# A nanobody against a Dechloromonas DUF1566 protein

A tyrosine in one of the target's loops is the landmark of this site, with the nanobody's CDR3 packing against it and hydrogen-bonding to it through the backbone. Nearby strands carry more aromatic rings, and another loop supplies acidic side chains. The target is a DUF1566 domain-containing protein from Dechloromonas sp. TW-R-39-2, possibly a single domain of it, and the binder is a 118-residue VHH.

Target sequence: MSNIGIPELSEGERYLGVFSDLSGNLHHTILLSGDNDFAKWSAQMAWAKSIGGDLPTRAELLMAYETLPEAFQKTGYWSNTTHRSESGWAWFQHFGYGTQYYGHKDDELRARAVRRLPIQ

Starting nanobody: QVKLEESGGGLVQAGGSLRLSCAASGRTSRIYLMGWFRQTPGKERELVAAIGRLDDYTHYADSVKGRFTISRDNAKSTVYLQMNSLKPEDTAVYYCAAKSANEPDKYWGPGTQVTVSS

Structure prediction before any mutation:
């Protein structure tokens, strides 16, 4: 376990936690600085990539709601997770209510981005 | 800037039926969940039924399952509560509520009285 401690963070970054993928590989997730104004899902996906990151998963947003709610406005924030069966829909986390729900990808919601650092 | 207006309340005998309507106006495009709550004097509002933007999401309180049906007309931004087999314990003020993805608080209607006499 070569990098199990919290990694060095750049200014404005916040540590979110450790998450696993379905193969059991672990990574640190780090919240990047910046909070992008309301936009459609595809625009937020592109914005997050443009700043070197990705939109959070549903699990990462839930952790953000539990541990870093003050880093978000009390509105909906897009995840990178699409609806399982409805292609025009994706999930968001509402930071006022604390709920996750799906919205139409043409709805305009806020976003923050994350980066992920693999743990060997 | 969402306004909710309920209608359809009133007095009905036990065993009867009522249909409540809730019309949403204003910036309704981001409403992702609508529903009905009810309140009796001295008690907290309790969730009765809720419906999502996709037709396959509904929720009912145990006390109303099988008797109440929630539905929506997307073209009219209107949600309905069909209340059948009404009981005196269903007597309450019924409030329409809506959750918007871009707002911190629920929107509430002014409420409509439902009174079920025995």
């Amino acid at each position: 376990m070569s990098n199990i401690g919290i990694p060095e963070l750049s200014e404005g970054e916040r540590y979110l936690g450790v998450f696993s993928d379905l193969s059991g590989n672990l990574h640190h997730t780090i919240l990047l600085s910046g909070d992008n104004d309301f936009a459609k899902w595809s625009a937020q996906m592109a914005w997050a990539k443009s700043i070197g990151g990705d939109l959070p998963t549903r699990a990462e947003l839930l952790m953000a709601y539990e541990t870093l709610p003050e880093a978000f406005q009390k509105t909906g924030y897009w995840s990178n997770t699409t609806h399982r069966s409805e292609s025009g829909w994706a999930w968001f986390q509402h930071f006022g209510y604390g709920t996750q729900y799906y919205g139409h990808k043409d709805d305009e919601l806020r976003a923050r981005a994350v980066r992920r650092l693999p743990i060997q | 800037q969402v306004k909710l207006e309920e209608s359809g309340g009133g007095l009905v005998q036990a065993g009867g039926s009522l249909r409540l309507s809730c019309a949403a106006s204003g910036r309704t495009s981001r409403i992702y969940l609508m529903g009905w709550f009810r309140q009796t004097p001295g008690k907290e509002r309790e969730l009765v039924a809720a419906i999502g933007r996709l037709d396959d999401y509904t929720h009912y309180a145990d006390s109303v399952k099988g008797r109440f049906t929630i539905s929506r007309d997307n073209a009219k931004s209107t949600v309905y509560l069909q209340m059948n087999s009404l009981k005196p314990e269903d007597t309450a003020v019924y409030y329409c509520a809506a959750k918007s993805a871009n707002e911190p608080d629920k929107y509430w209607g002014p409420g409509t009285q439902v009174t079920v006499s025995s």

All structures and binding effects here are computed, and none is measured. Numbering runs sequentially along each chain, without an antibody scheme. Each mutant is built on and compared with the reference, the best design so far, which is initially the starting nanobody.

## K99G+P104L

In CDR3, K99 lies against that landmark tyrosine, target Y97, and P104 rests on target K74. Predicted engagement of the target wanes with K99G+P104L. The mutant has no reliable modelled placement, so its contacts are unknown. Glycine removes a packing side chain and both substitutions could loosen the loop, but this pair cannot separate their effects.

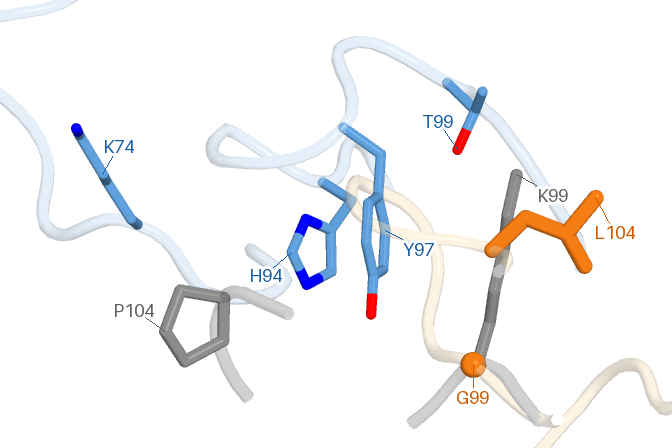
K99G+P104L laid onto the reference pose, with old side chains gray, new ones orange, and target K74, H94, Y97 and T99 blue. Only one of the repeated predictions is pictured each time, with dashes for its possible hydrogen bonds; the discussion ignores those that don't recur across predictions.

## R53I

R53 in CDR2 leans on target W89 and forms a salt bridge with target D107. With R53I, modelled binding deteriorates against the reference, and the binding mode is uncertain. Arginine offers both a long packing surface and a positive tip, and the shorter, neutral isoleucine probably cannot do both jobs.

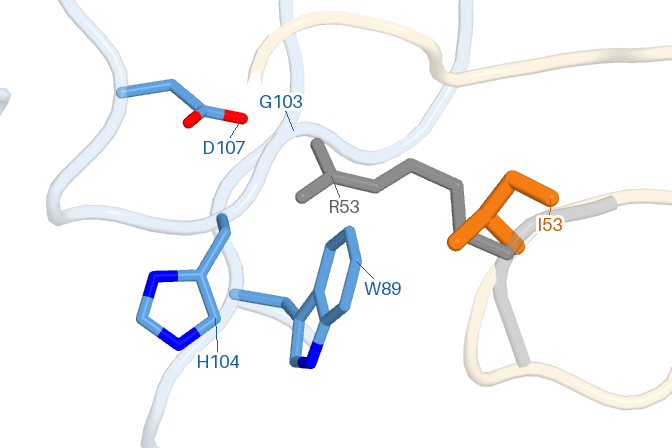
R53I with target W89, G103, H104 and D107.

## E103W

E103 in CDR3 makes a backbone hydrogen bond to target H94. The predicted affinity of E103W trails that of the reference, and no dependable complex emerges. The old contact does not explain this, since a backbone bond could in principle survive a change of side chain.

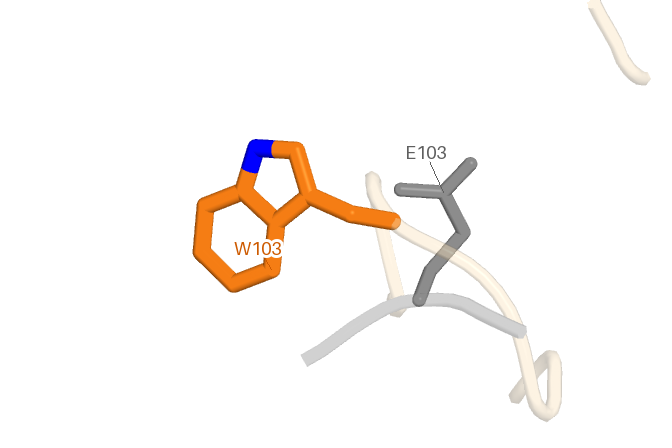
E103W, with no target residue near enough to be drawn.

## S100E+A101V

Earlier in CDR3, S100 has a backbone hydrogen bond to target H94, while A101 pairs backbone to backbone with target G76 and touches target F92. Introducing S100E+A101V decreases the computed affinity and leaves the interface unresolved. Where main chains approach so closely there may be little room for a branched valine, though the added glutamate could equally be responsible.

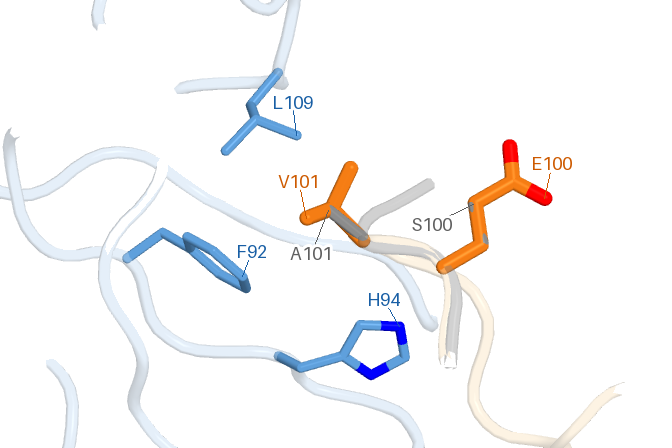
S100E+A101V laid onto the reference pose, beside target F92, H94 and L109.

## R53S+L54W

These CDR2 neighbours share target W89, with R53 also bridging to target D107 and L54 touching target Y102. The pair lowers predicted affinity, and the model cannot place the mutant with confidence. Serine gives up arginine's reach and charge, which may suffice to explain the result, so the effect of tryptophan at 54 remains open.

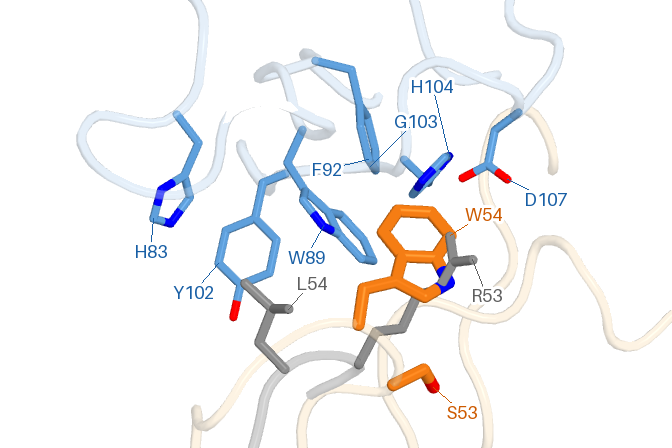
R53S+L54W overlaid on the reference pose, among target residues including H83, W89, Y102 and D107.

## R30K+R53F

R30 in CDR1 forms a salt bridge with target E108, and R53 contacts target W89 and D107. R30K+R53F reduces expected affinity, with no trustworthy contacts to inspect. Lysine preserves its position's charge whereas phenylalanine does not, making position 53 the likelier cause, although neither substitution is isolated.

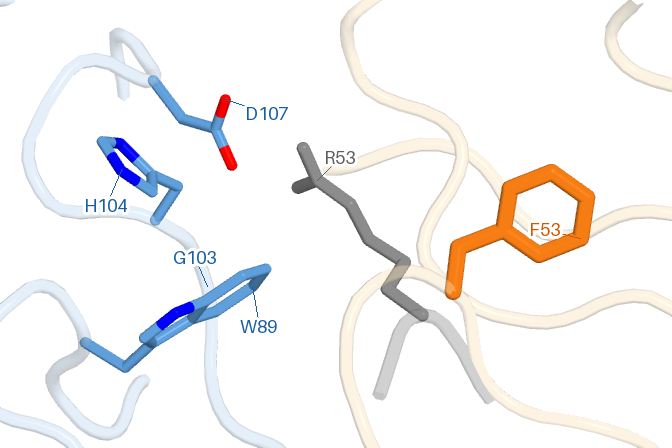
R53F on the reference pose, with target W89, G103, H104 and D107.

## P104L

Here the CDR3 proline that rests on target K74 is replaced alone. Modelled engagement weakens, and the nanobody's position is ill defined. So P104L is unfavorable even without K99G. Proline restricts the backbone, and it plausibly holds the loop in a shape that leucine maintains less well.

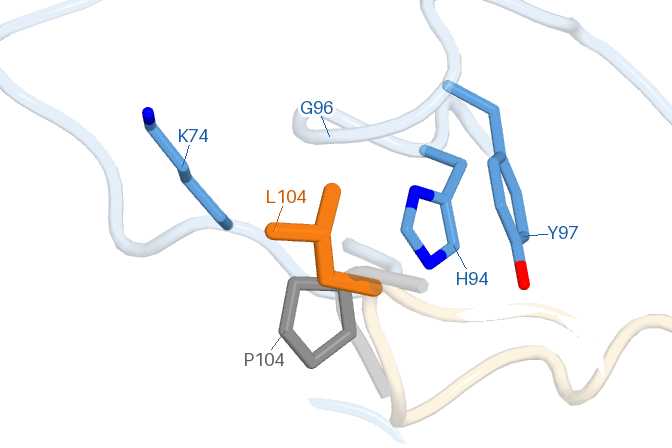
P104L with target K74, H94, G96 and Y97.

## L54N

L54 in CDR2 sits against the rings of target W89 and Y102. With L54N, predicted binding falls below the reference, and no clear docking geometry results. Asparagine is close to leucine in size but polar, which suggests that this aromatic patch prefers a nonpolar partner.

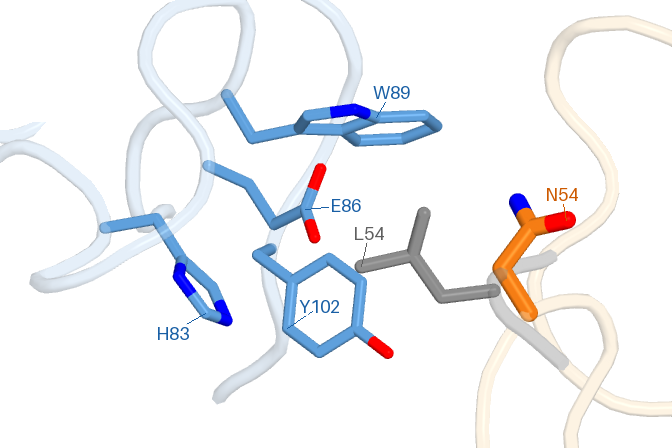
L54N with target H83, E86, W89 and Y102.

## Y32F+G52I

Y32 in CDR1 nestles among target F92, Y97 and Y101 and hydrogen-bonds to target T99, while G52 in CDR2 only grazes target Y101. The computed affinity of Y32F+G52I trails that of the reference, and its contacts cannot be assigned. Phenylalanine drops a hydroxyl, and isoleucine adds bulk where there was no side chain. From this mutant alone, either could be the cause.

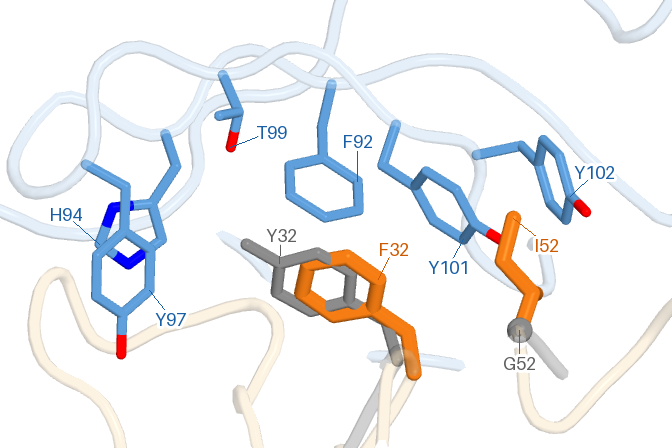
Y32F+G52I laid onto the reference pose, with target residues including F92, Y97, T99 and Y101.

## A101W+K106L

In CDR3, A101 meets target G76 and F92, while K106 lies along target Y97 and makes a backbone hydrogen bond to it. Introducing A101W+K106L decreases predicted affinity, without yielding a convincing complex. As with valine, crowding at 101 is a reasonable guess, but both enlargements come with another substitution.

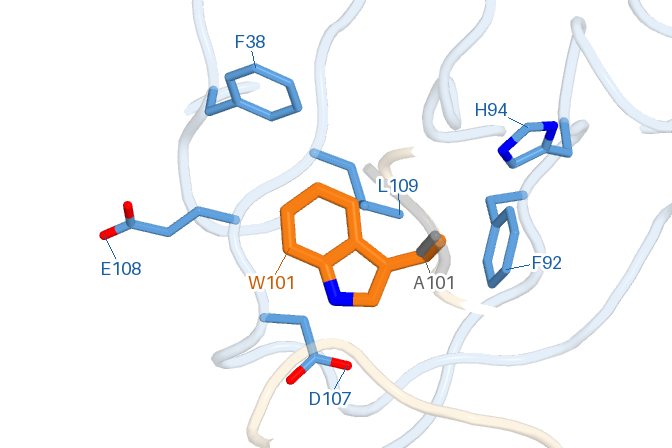
A101W on the reference pose, with target residues including F38, F92, H94 and L109.

## R53W

This substitution puts the largest aromatic side chain in place of the arginine that contacts target W89 and D107. It lowers modelled affinity, and the placement is again doubtful. Isoleucine and tryptophan alone, and serine and phenylalanine in pairs, all fare worse despite their different shapes. The common loss is arginine's flexible, charged side chain, which seems to matter in the starting interface.

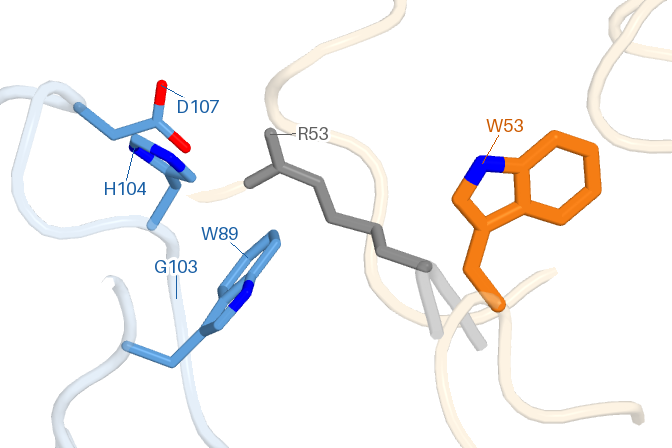
R53W with target W89, G103, H104 and D107.

## D105I

D105 in CDR3 has a backbone hydrogen bond to target Y97. The D105I substitution reduces predicted affinity and gives no well-defined interface. The backbone contact offers no direct explanation, though a β-branched residue might alter the loop's shape. The starting nanobody remains the reference.

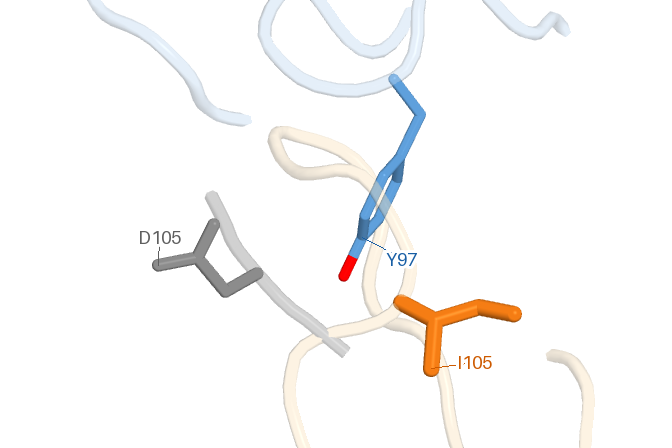
D105I overlaid on the reference pose, next to target Y97.

## Y32F+L54F

Y32 contacts target F92, Y97 and Y101 and hydrogen-bonds to target T99, while L54 touches target W89 and Y102. Predicted engagement intensifies greatly with Y32F+L54F, which becomes the reference.

F32 keeps its aromatic neighbours and now packs against target T99 in place of the hydrogen bond. F54 retains leucine's partners, extends to target H83, E86 and Y101, and makes a backbone hydrogen bond to that tyrosine. The polar contacts shift too. Binder R30 leaves target E108 to pack and form a salt bridge with target D107, binder R53 loses its bridge to that aspartate, and binder S29 gains a hydrogen bond to it.

Fuller coverage of the aromatic patch by F54 is an attractive explanation, but the credit belongs to the pair. The hydroxyl at 32 is evidently dispensable here, which casts more suspicion on G52I in the earlier mutant.

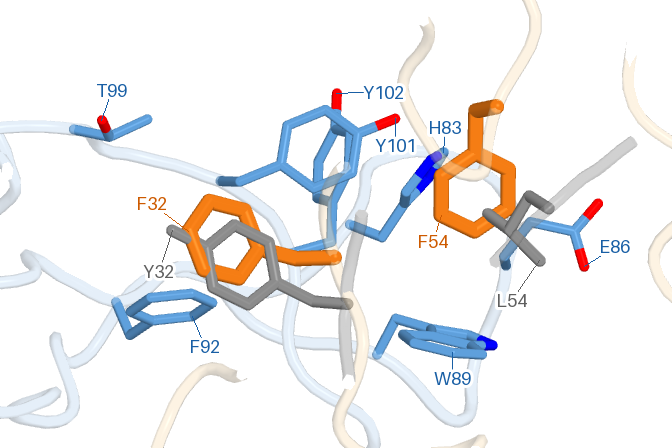
Y32F+L54F with target H83, E86, W89, F92, T99, Y101 and Y102.

## G52W

In the reference, now carrying F32 and F54, G52 still just brushes target Y101. With G52W, computed binding deteriorates sharply, and the glycine stays. No credible arrangement of the complex is found. Together with G52I, this suggests that the position lacks room for bulk or needs glycine's backbone freedom, however little contact it makes.

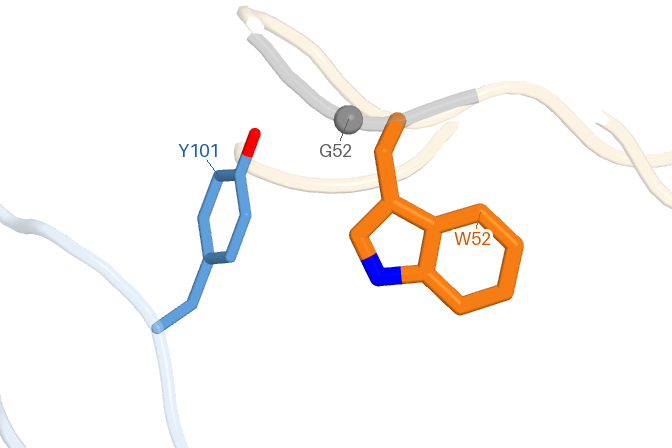
G52W beside target Y101.

## R30S+K106P

R30 now packs against target D107 and forms a salt bridge with it, and K106 has its packing and backbone hydrogen bond to target Y97. The predicted affinity of R30S+K106P exceeds that of the reference, and both substitutions are carried forward.

S30 makes a backbone hydrogen bond to target D107. P106 still rests on target Y97 but loses the hydrogen bond. Also lost are the hydrogen bond from binder D56 to target Y102 and the backbone bond from binder P104 to target Y97. These contacts do not explain the gain. Proline may stiffen CDR3 usefully, but its effect cannot be separated from that of R30S.

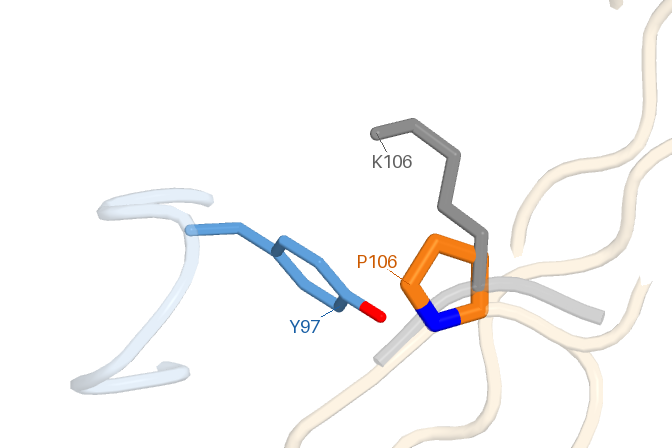
K106P beside target Y97.

## S29R

S29 in CDR1 hydrogen-bonds to target D107. Introducing S29R increases predicted affinity, and this mutant becomes the reference. R29 packs against target H104 and D107 and forms a salt bridge with the aspartate, while binder D56 regains its hydrogen bond to target Y102. The likely benefit is that the aspartate again has a positive partner, one long enough to add packing as well.

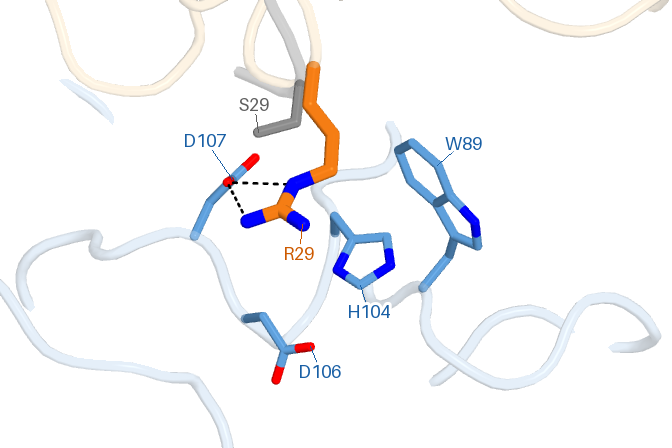
S29R with target W89, H104, D106 and D107.

## The final design and what the target wants

The best design overall is S29R+R30S+Y32F+L54F+K106P. It is predicted to bind far better than the starting nanobody, and its interface is modelled with confidence.

Final sequence: QVKLEESGGGLVQAGGSLRLSCAASGRTRSIFLMGWFRQTPGKERELVAAIGRFDDYTHYADSVKGRFTISRDNAKSTVYLQMNSLKPEDTAVYYCAAKSANEPDPYWGPGTQVTVSS

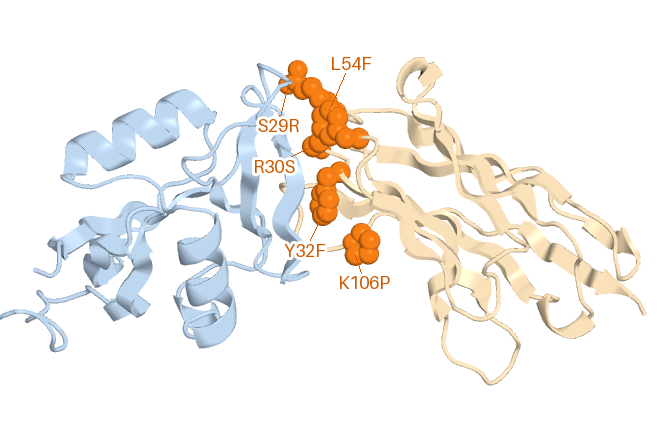
The whole final complex, with the target pale blue, the binder pale orange, and side chains that differ from the start as orange spheres.

The predictions favor nonpolar rings against the target's aromatic strands. Phenylalanines at binder positions 32 and 54 work as a pair, the first among target F92, Y97, T99 and Y101, the second on the patch around target W89 and Y102. They also favor a positive partner for target D107, supplied in the final design by binder R29. Arginine is worth retaining at 53, where it still lies on target W89, although its replacements are all tested while it holds the original salt bridge. Nearby, binder D56 hydrogen-bonds to target Y101 and Y102.

In CDR3, the predictions favor preserving the loop's backbone hydrogen bonds, from binder A101, N102, E103 and D105 to target G76, T75, H94 and Y97 respectively. Binder K99 and P106 pack against target Y97, the proline having arrived together with serine at 30.

On the binder, they argue against bulk at 52, a small polar residue at 54, a neutral replacement at 53, and large hydrophobic residues in place of E103, P104 or D105. Enlarging A101 also looks risky, though that evidence comes only from paired substitutions.